Student: The target is ribosomal silencing factor RsfS from Acidobacteriota: MTVTPEIELAVSAALDRKARQIVVLDLRGISNITDYFLICHGTSSRQVQAIADAIAERLSGSPHREARIEGYRQGEWVLMDFIDFVVHIFTGEKRSFFNLERLWGDAPRKPYEDDFNDRSPTASLSRRTASARRDE

The starting nanobody, numbered sequentially, is: QVQLAESGGGLVQPGGSLRLSCSASGGIESIILQGWYRQAPGKQRELVASILLFSRHITNYADSVKGRFTISRDNVEKRVYLEMNNLKPEDTAVYYCNAGDSDGEYWGQGTQVTVSS

Predicted complex (target, then binder):
Amino acid sequence: MTVTPEIELAVSAALDRKARQIVVLDLRGISNITDYFLICHGTSSRQVQAIADAIAERLSGSPHREARIEGYRQGEWVLMDFIDFVVHIFTGEKRSFFNLERLWGDAPRKPYEDDFNDRSPTASLSRRTASARRDE
Amino acid sequence: QVQLAESGGGLVQPGGSLRLSCSASGGIESIILQGWYRQAPGKQRELVASILLFSRHITNYADSVKGRFTISRDNVEKRVYLEMNNLKPEDTAVYYCNAGDSDGEYWGQGTQVTVSS
Repeated sequence: MTVTPEIELAVSAALDRKARQIVVLDLRGISNITDYFLICHGTSSRQVQAIADAIAERLSGSPHREARIEGYRQGEWVLMDFIDFVVHIFTGEKRSFFNLERLWGDAPRKPYEDDFNDRSPTASLSRRTASARRDE
Repeated sequence: QVQLAESGGGLVQPGGSLRLSCSASGGIESIILQGWYRQAPGKQRELVASILLFSRHITNYADSVKGRFTISRDNVEKRVYLEMNNLKPEDTAVYYCNAGDSDGEYWGQGTQVTVSS
């Protein structure tokens, strides 16, 4: 699955703020309203806000830089609507409750590994990449 | 705690239309995600349509219902509807309303839709 350069920038910004379990869902052919979801979580409401801030800053000046942002103040589920993709930043608890990945379970997905602490990331990435090839 | 109730099911001829309604009762949590699922005899429950309830409502439809079914939300009454047009015998199932908020996921008891000559 191929994603856009703007989504790759958003993923990079999220990783810089240590976002967990980043996944992109390809909604093309499933939704007429947006092309992709980017889903990740933080370990606290403050980290969720920091991830949102980093994404907003990194995409400043892009043709799709103007996001409508909701849920920022509570920091439990922040939605950033860039029109052709939507970023969902949860706390881990809220991610499990809403389970958007199940609702769009027919969508092709691209997981991204986090490697914020150097714990042999190449070996870990290889194992996780092989696991992510299973159909869901 | 939130309880969901479906209404509007019934018997209809092929090519007909029905409108299902889902109401919520109990606790007033911010419901952010709602949807409709269906289960035909001998089959697993499947997604029919869902709606994310942010400032821009984002809808999702099963391929089998695209162009025939429409999910919508009345923001004042906080009711979710499923408009079903050009119904086919294959649409016969029990239809379930689903909702999610910060506390969990909720299901209705279901309403029967039967499409038969």

Tutor: All structures and binding outcomes here are computed rather than measured, so they may be mistaken.

Student: Does predicted binding survive G100Q, in the binder's CDR3, intact?

Tutor: Yes, and it improves. Gly100 only grazes the target's Phe98, whereas glutamine packs against that ring and hydrogen-bonds to the backbone of target Phe97. A side chain probably uses space that glycine leaves empty. This design becomes the incumbent, the base for further mutations.

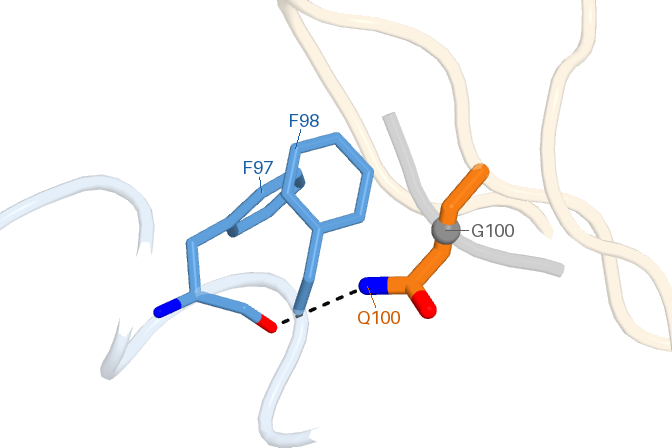
G100Q beside target Phe97 and Phe98, with the old side chain gray, the new one orange and target residues blue. Here and below, any dashes link polar atoms that lie close in one sampled model; the text follows the consensus of the predictions, so the two can differ.

Student: Does S102L, also in CDR3, give the target a stronger partner than the incumbent?

Tutor: Yes, a far stronger one is predicted, and we keep it. Both residues make a backbone hydrogen bond with target Lys94, but leucine also rests against target Phe98. Covering that aromatic surface with a hydrophobic side chain likely explains the gain.

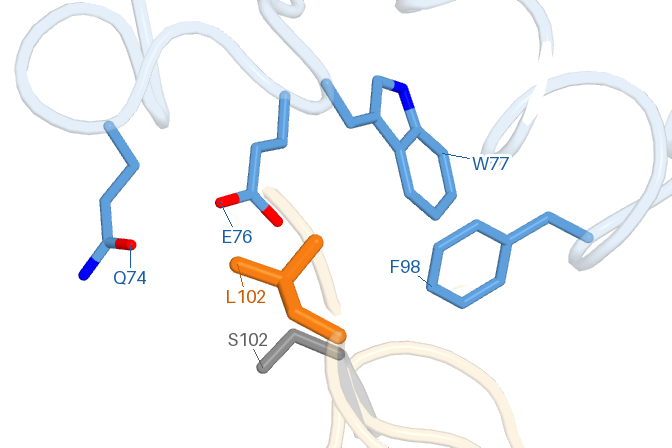
S102L with target Gln74, Glu76, Trp77 and Phe98.

Student: What is your verdict on I58G in CDR2: help, hindrance or neither?

Tutor: A large predicted hindrance. Ile58 lies against the target's Ile33 and Phe37, and with glycine the binder cannot be placed reliably. Lost hydrophobic packing and a looser backbone could both contribute.

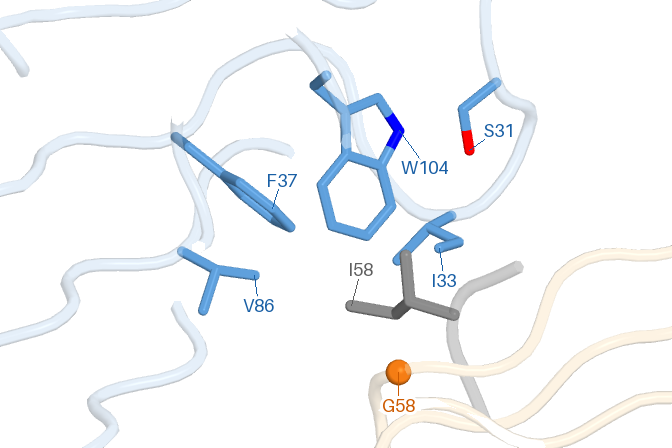
I58G with target Ile33, Phe37 and Trp104.

Student: Does binding come through L52P, in CDR2, intact?

Tutor: No, it is predicted to weaken sharply. Leu52 touches target Trp77, while the proline design has no dependable binding position. Proline restricts the backbone and removes an amide hydrogen, so it may distort the loop.

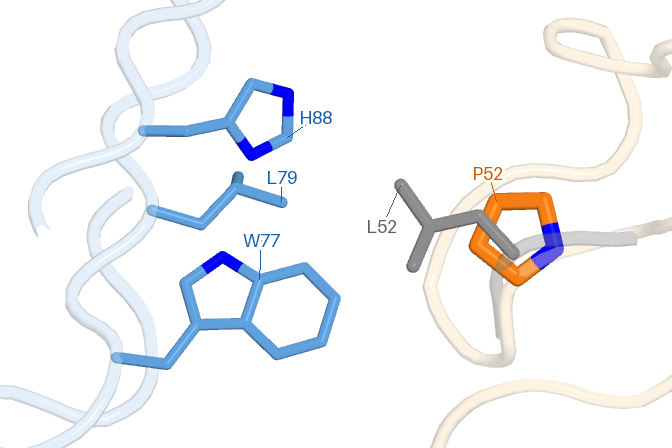
L52P, laid onto the earlier design's pose, with target Trp77, Leu79 and His88.

Student: Does F54L, further along CDR2, make a stronger partner?

Tutor: No, a much weaker one, as modelled. Phe54 spans the target's Glu70, Trp77 and Leu79, but leucine reaches only Leu79. Being hydrophobic is apparently insufficient without the ring's breadth.

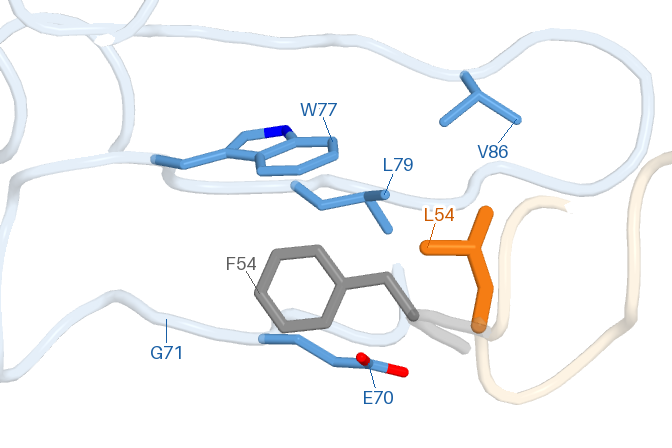
F54L with target Glu70, Trp77 and Leu79.

Student: Is R56K in CDR2 a help, a hindrance or neither?

Tutor: A hindrance to predicted binding. Arg56 forms a salt bridge with target Asp81 and hydrogen-bonds to the target backbone at Ile33 and Ile83. Lysine keeps the bridge and the Ile83 bond, but merely packs against Ile33. Its single amine seems unable to replace arginine's spread of donors.

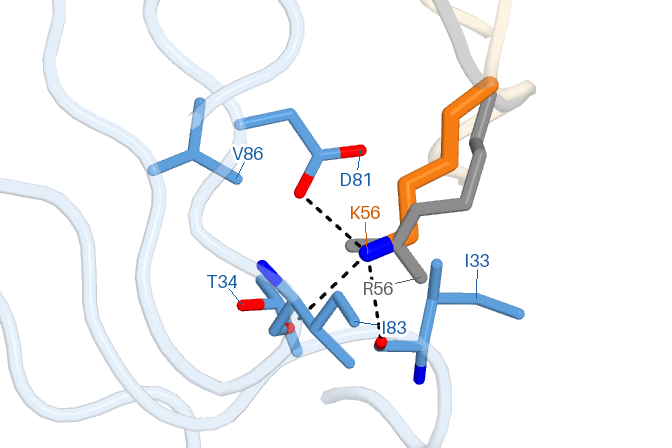
R56K with target Ile33, Asp81 and Ile83.

Student: Does binding survive D101I in CDR3?

Tutor: Yes, it is predicted to stay about the same, so the incumbent stands. Aspartate and isoleucine both just brush target Phe97 and Phe98, which may be why trading charge for hydrophobicity matters little.

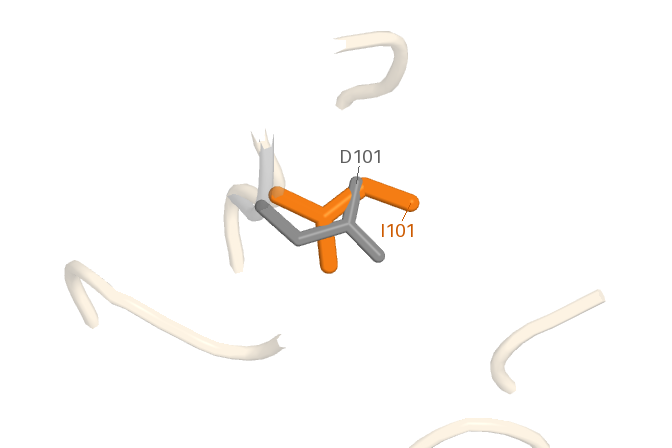
D101I, with no target residue close enough to draw.

Student: Would D101P give the target a stronger partner?

Tutor: No, an equivalent one is expected, and Asp101 stays. Proline also only skims those rings. Elsewhere, binder Leu33 gains contact with target Phe98, while binder Asp103 forms a salt bridge with target Lys94 but nears the negative target Glu76. These changes may offset one another.

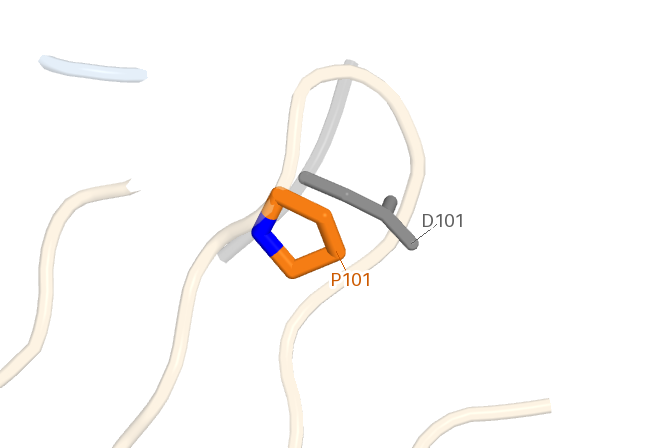
D101P, with no target residue within drawing range.

Student: What is the verdict on L102D in CDR3?

Tutor: A major hindrance in the predictions. The backbone bond to target Lys94 persists, but packing against target Phe98 disappears, and aspartate puts negative charge near target Glu76. Binder Glu105 also loses contact with target Phe97. Repulsion and lost packing probably act together.

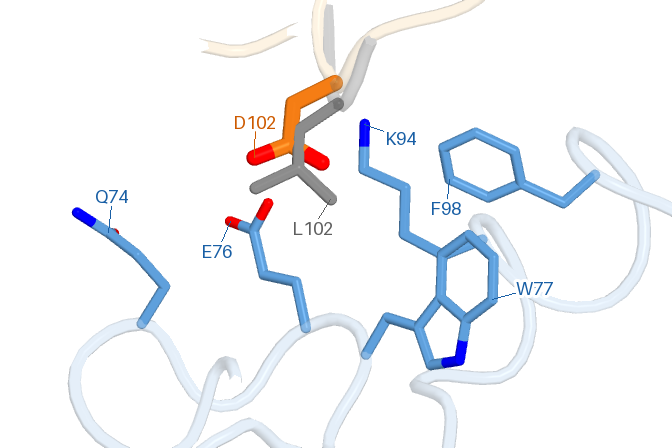
L102D with target Glu76, Lys94 and Phe98.

Student: Does binding hold up under S55E in CDR2?

Tutor: Yes, and it is predicted to improve, making this the incumbent. Ser55 hydrogen-bonds to target Asp81; glutamate instead lies along target Arg68 and makes a backbone hydrogen bond with target Glu70. Its length and negative charge may suit the arginine, although no salt bridge appears.

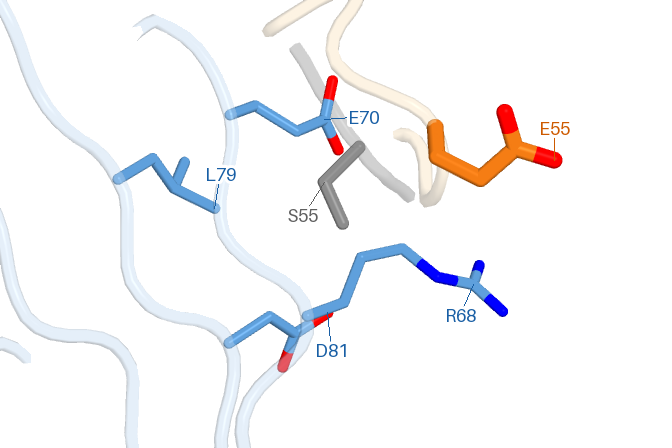
S55E with target Arg68, Glu70 and Asp81.

Student: Does L52F, in that same loop, yield a stronger partner?

Tutor: No, a far weaker one is predicted. The incumbent's Leu52 nestles against target Trp77 and Trp104, and phenylalanine leaves no trustworthy arrangement to inspect. Taken with proline, this suggests that the site depends on leucine's size and shape.

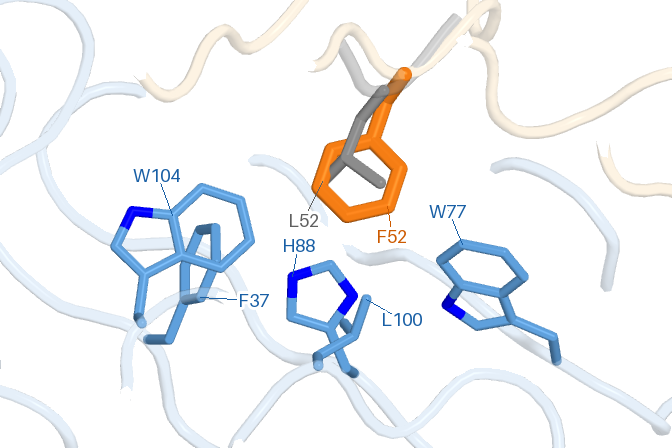
L52F with target Phe37, Trp77 and Trp104.

Student: Does I32L in CDR1 help, hinder or do neither?

Tutor: It helps predicted binding and is carried forward. Both isomers lean on target Trp77, and binder Ile58 actually loses contact with target Trp104, so the contacts do not explain the gain.

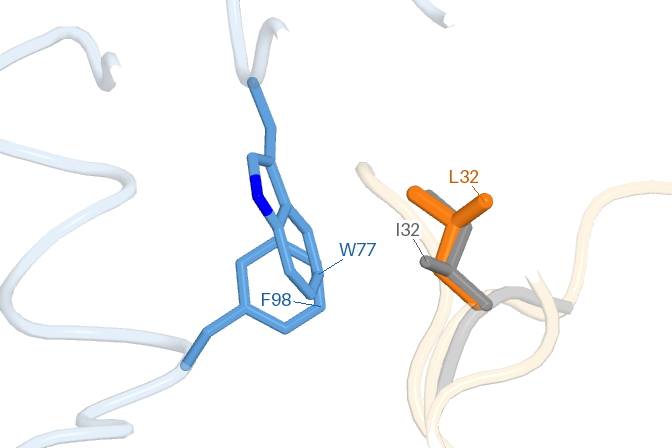
I32L with target Trp77 and Phe98.

Student: Does binding survive R56N, back in CDR2, intact?

Tutor: No, computed binding weakens. Asparagine hydrogen-bonds to target Asp81, but loses arginine's salt bridge and its bonds to the target backbone at Ile33 and Ile83. Binder Leu52 gains contact with target Phe37, apparently too little to compensate for a shorter, neutral side chain.

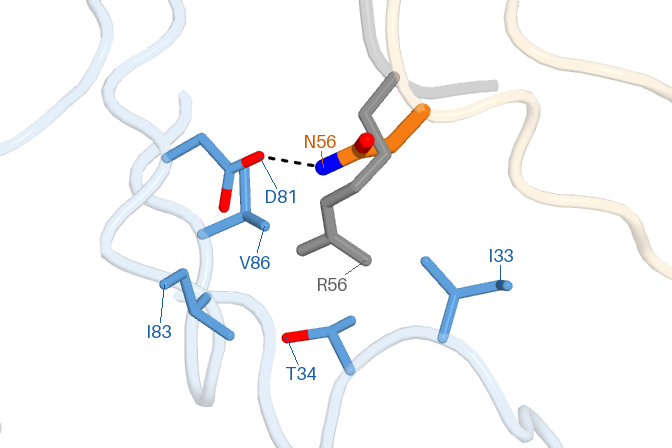
R56N with target Ile33, Asp81 and Ile83.

Student: Is the design with F54P in CDR2 a stronger partner?

Tutor: No, a weaker one is expected. Proline retains contact with target Leu79 but gives up Glu70 and Trp77. Although binder Ile58 regains target Trp104, the missing ring probably matters more.

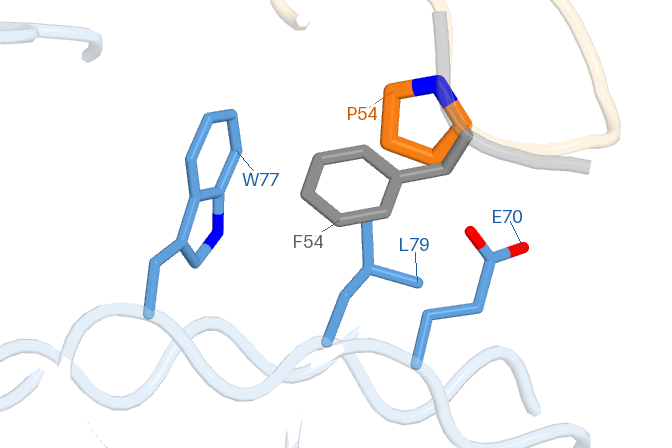
F54P beside target Glu70, Trp77 and Leu79.

Student: How do you judge L33Y in CDR1: help, hindrance or neither?

Tutor: A severe predicted hindrance. Leu33 sits against target Phe98 and Leu103, while the tyrosine design finds no convincing placement. A bulkier ring with a polar tip may fit this hydrophobic patch poorly.

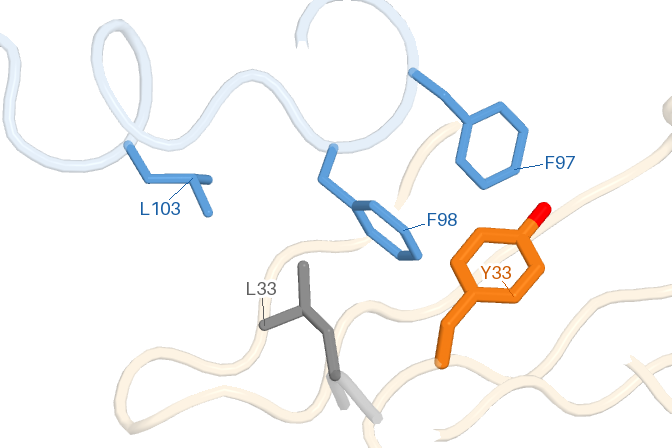
L33Y with target Phe97, Phe98 and Leu103.

Student: Does F54I leave binding intact?

Tutor: No, modelled binding weakens. Isoleucine touches target Glu70 and Leu79 but misses Trp77, and binder Leu52 loses target Trp104. Every replacement tried for this CDR2 phenylalanine loses the Trp77 contact, suggesting that the aromatic pairing matters.

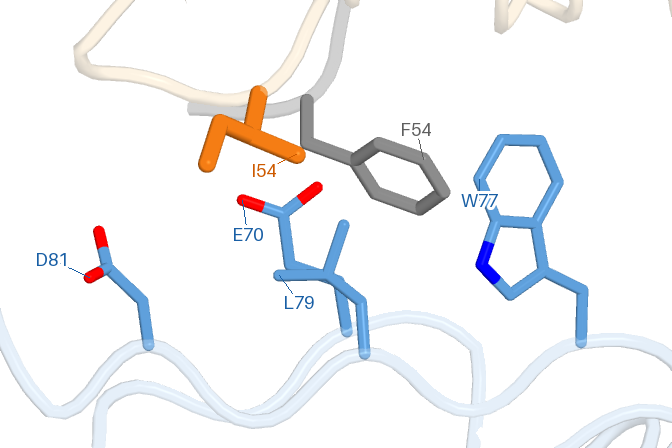
F54I with target Glu70, Trp77, Leu79 and Asp81.

Student: Does S50T in CDR2 offer a stronger partner than the incumbent?

Tutor: No, a comparable one is predicted, so Ser50 remains. Serine scarcely reaches target Leu103 and Trp104. Threonine, with its extra methyl, packs against Trp104, but the addition seems too small to matter.

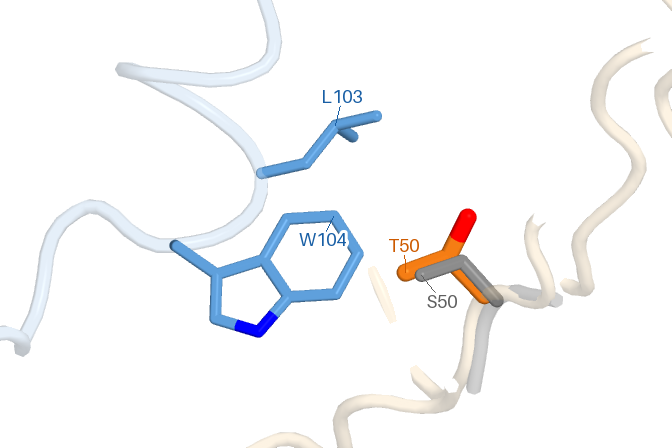
S50T with target Leu103 and Trp104.

Student: And your verdict on Q100R in CDR3?

Tutor: Neither help nor hindrance in the predictions, so Gln100 stays. Both residues pack against target Phe97 and Phe98 and hydrogen-bond to Phe97's backbone. Arginine adds a bond to Phe98's backbone, while binder Leu32 and Ile58 gain contacts with target Phe98 and Trp104 respectively. Why these bring no benefit is unclear.

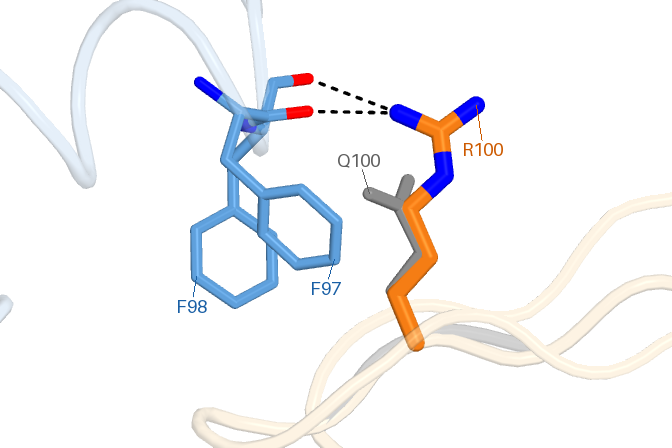
Q100R with target Phe97 and Phe98.

Student: Which design comes out best overall?

Tutor: The one carrying I32L, S55E, G100Q and S102L. It has a confidently modelled interface and is predicted to bind far better than the start: QVQLAESGGGLVQPGGSLRLSCSASGGIESILLQGWYRQAPGKQRELVASILLFERHITNYADSVKGRFTISRDNVEKRVYLEMNNLKPEDTAVYYCNAQDLDGEYWGQGTQVTVSS

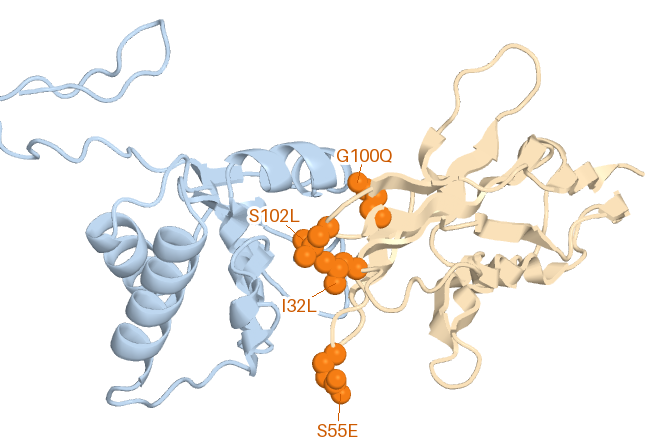
The whole final complex, with the target pale blue, the binder pale orange and the side chains changed from the start as orange spheres.

Student: What does this target want from a binder?

Tutor: The predictions favor closely fitted hydrophobic side chains on its aromatic surface. On the binder, that means leucines at 32 and 52 against target Trp77, leucines at 33 and 102 against target Phe98, isoleucine at 58 against target Phe37, and phenylalanine at 54 across target Glu70, Trp77 and Leu79.

Around these, they favor long polar side chains: binder Arg56 linking target Asp81 with nearby backbone, binder Glu55 beside target Arg68, and glutamine or arginine at binder position 100 reaching the backbone of target Phe97. Binder positions 50 and 101 tolerate the mutations tried, without predicted gain.

They disfavor aromatic bulk at binder positions 33 and 52, proline at 52, glycine at 58, losing the ring at 54, shortening Arg56, and placing aspartate at 102 near target Glu76.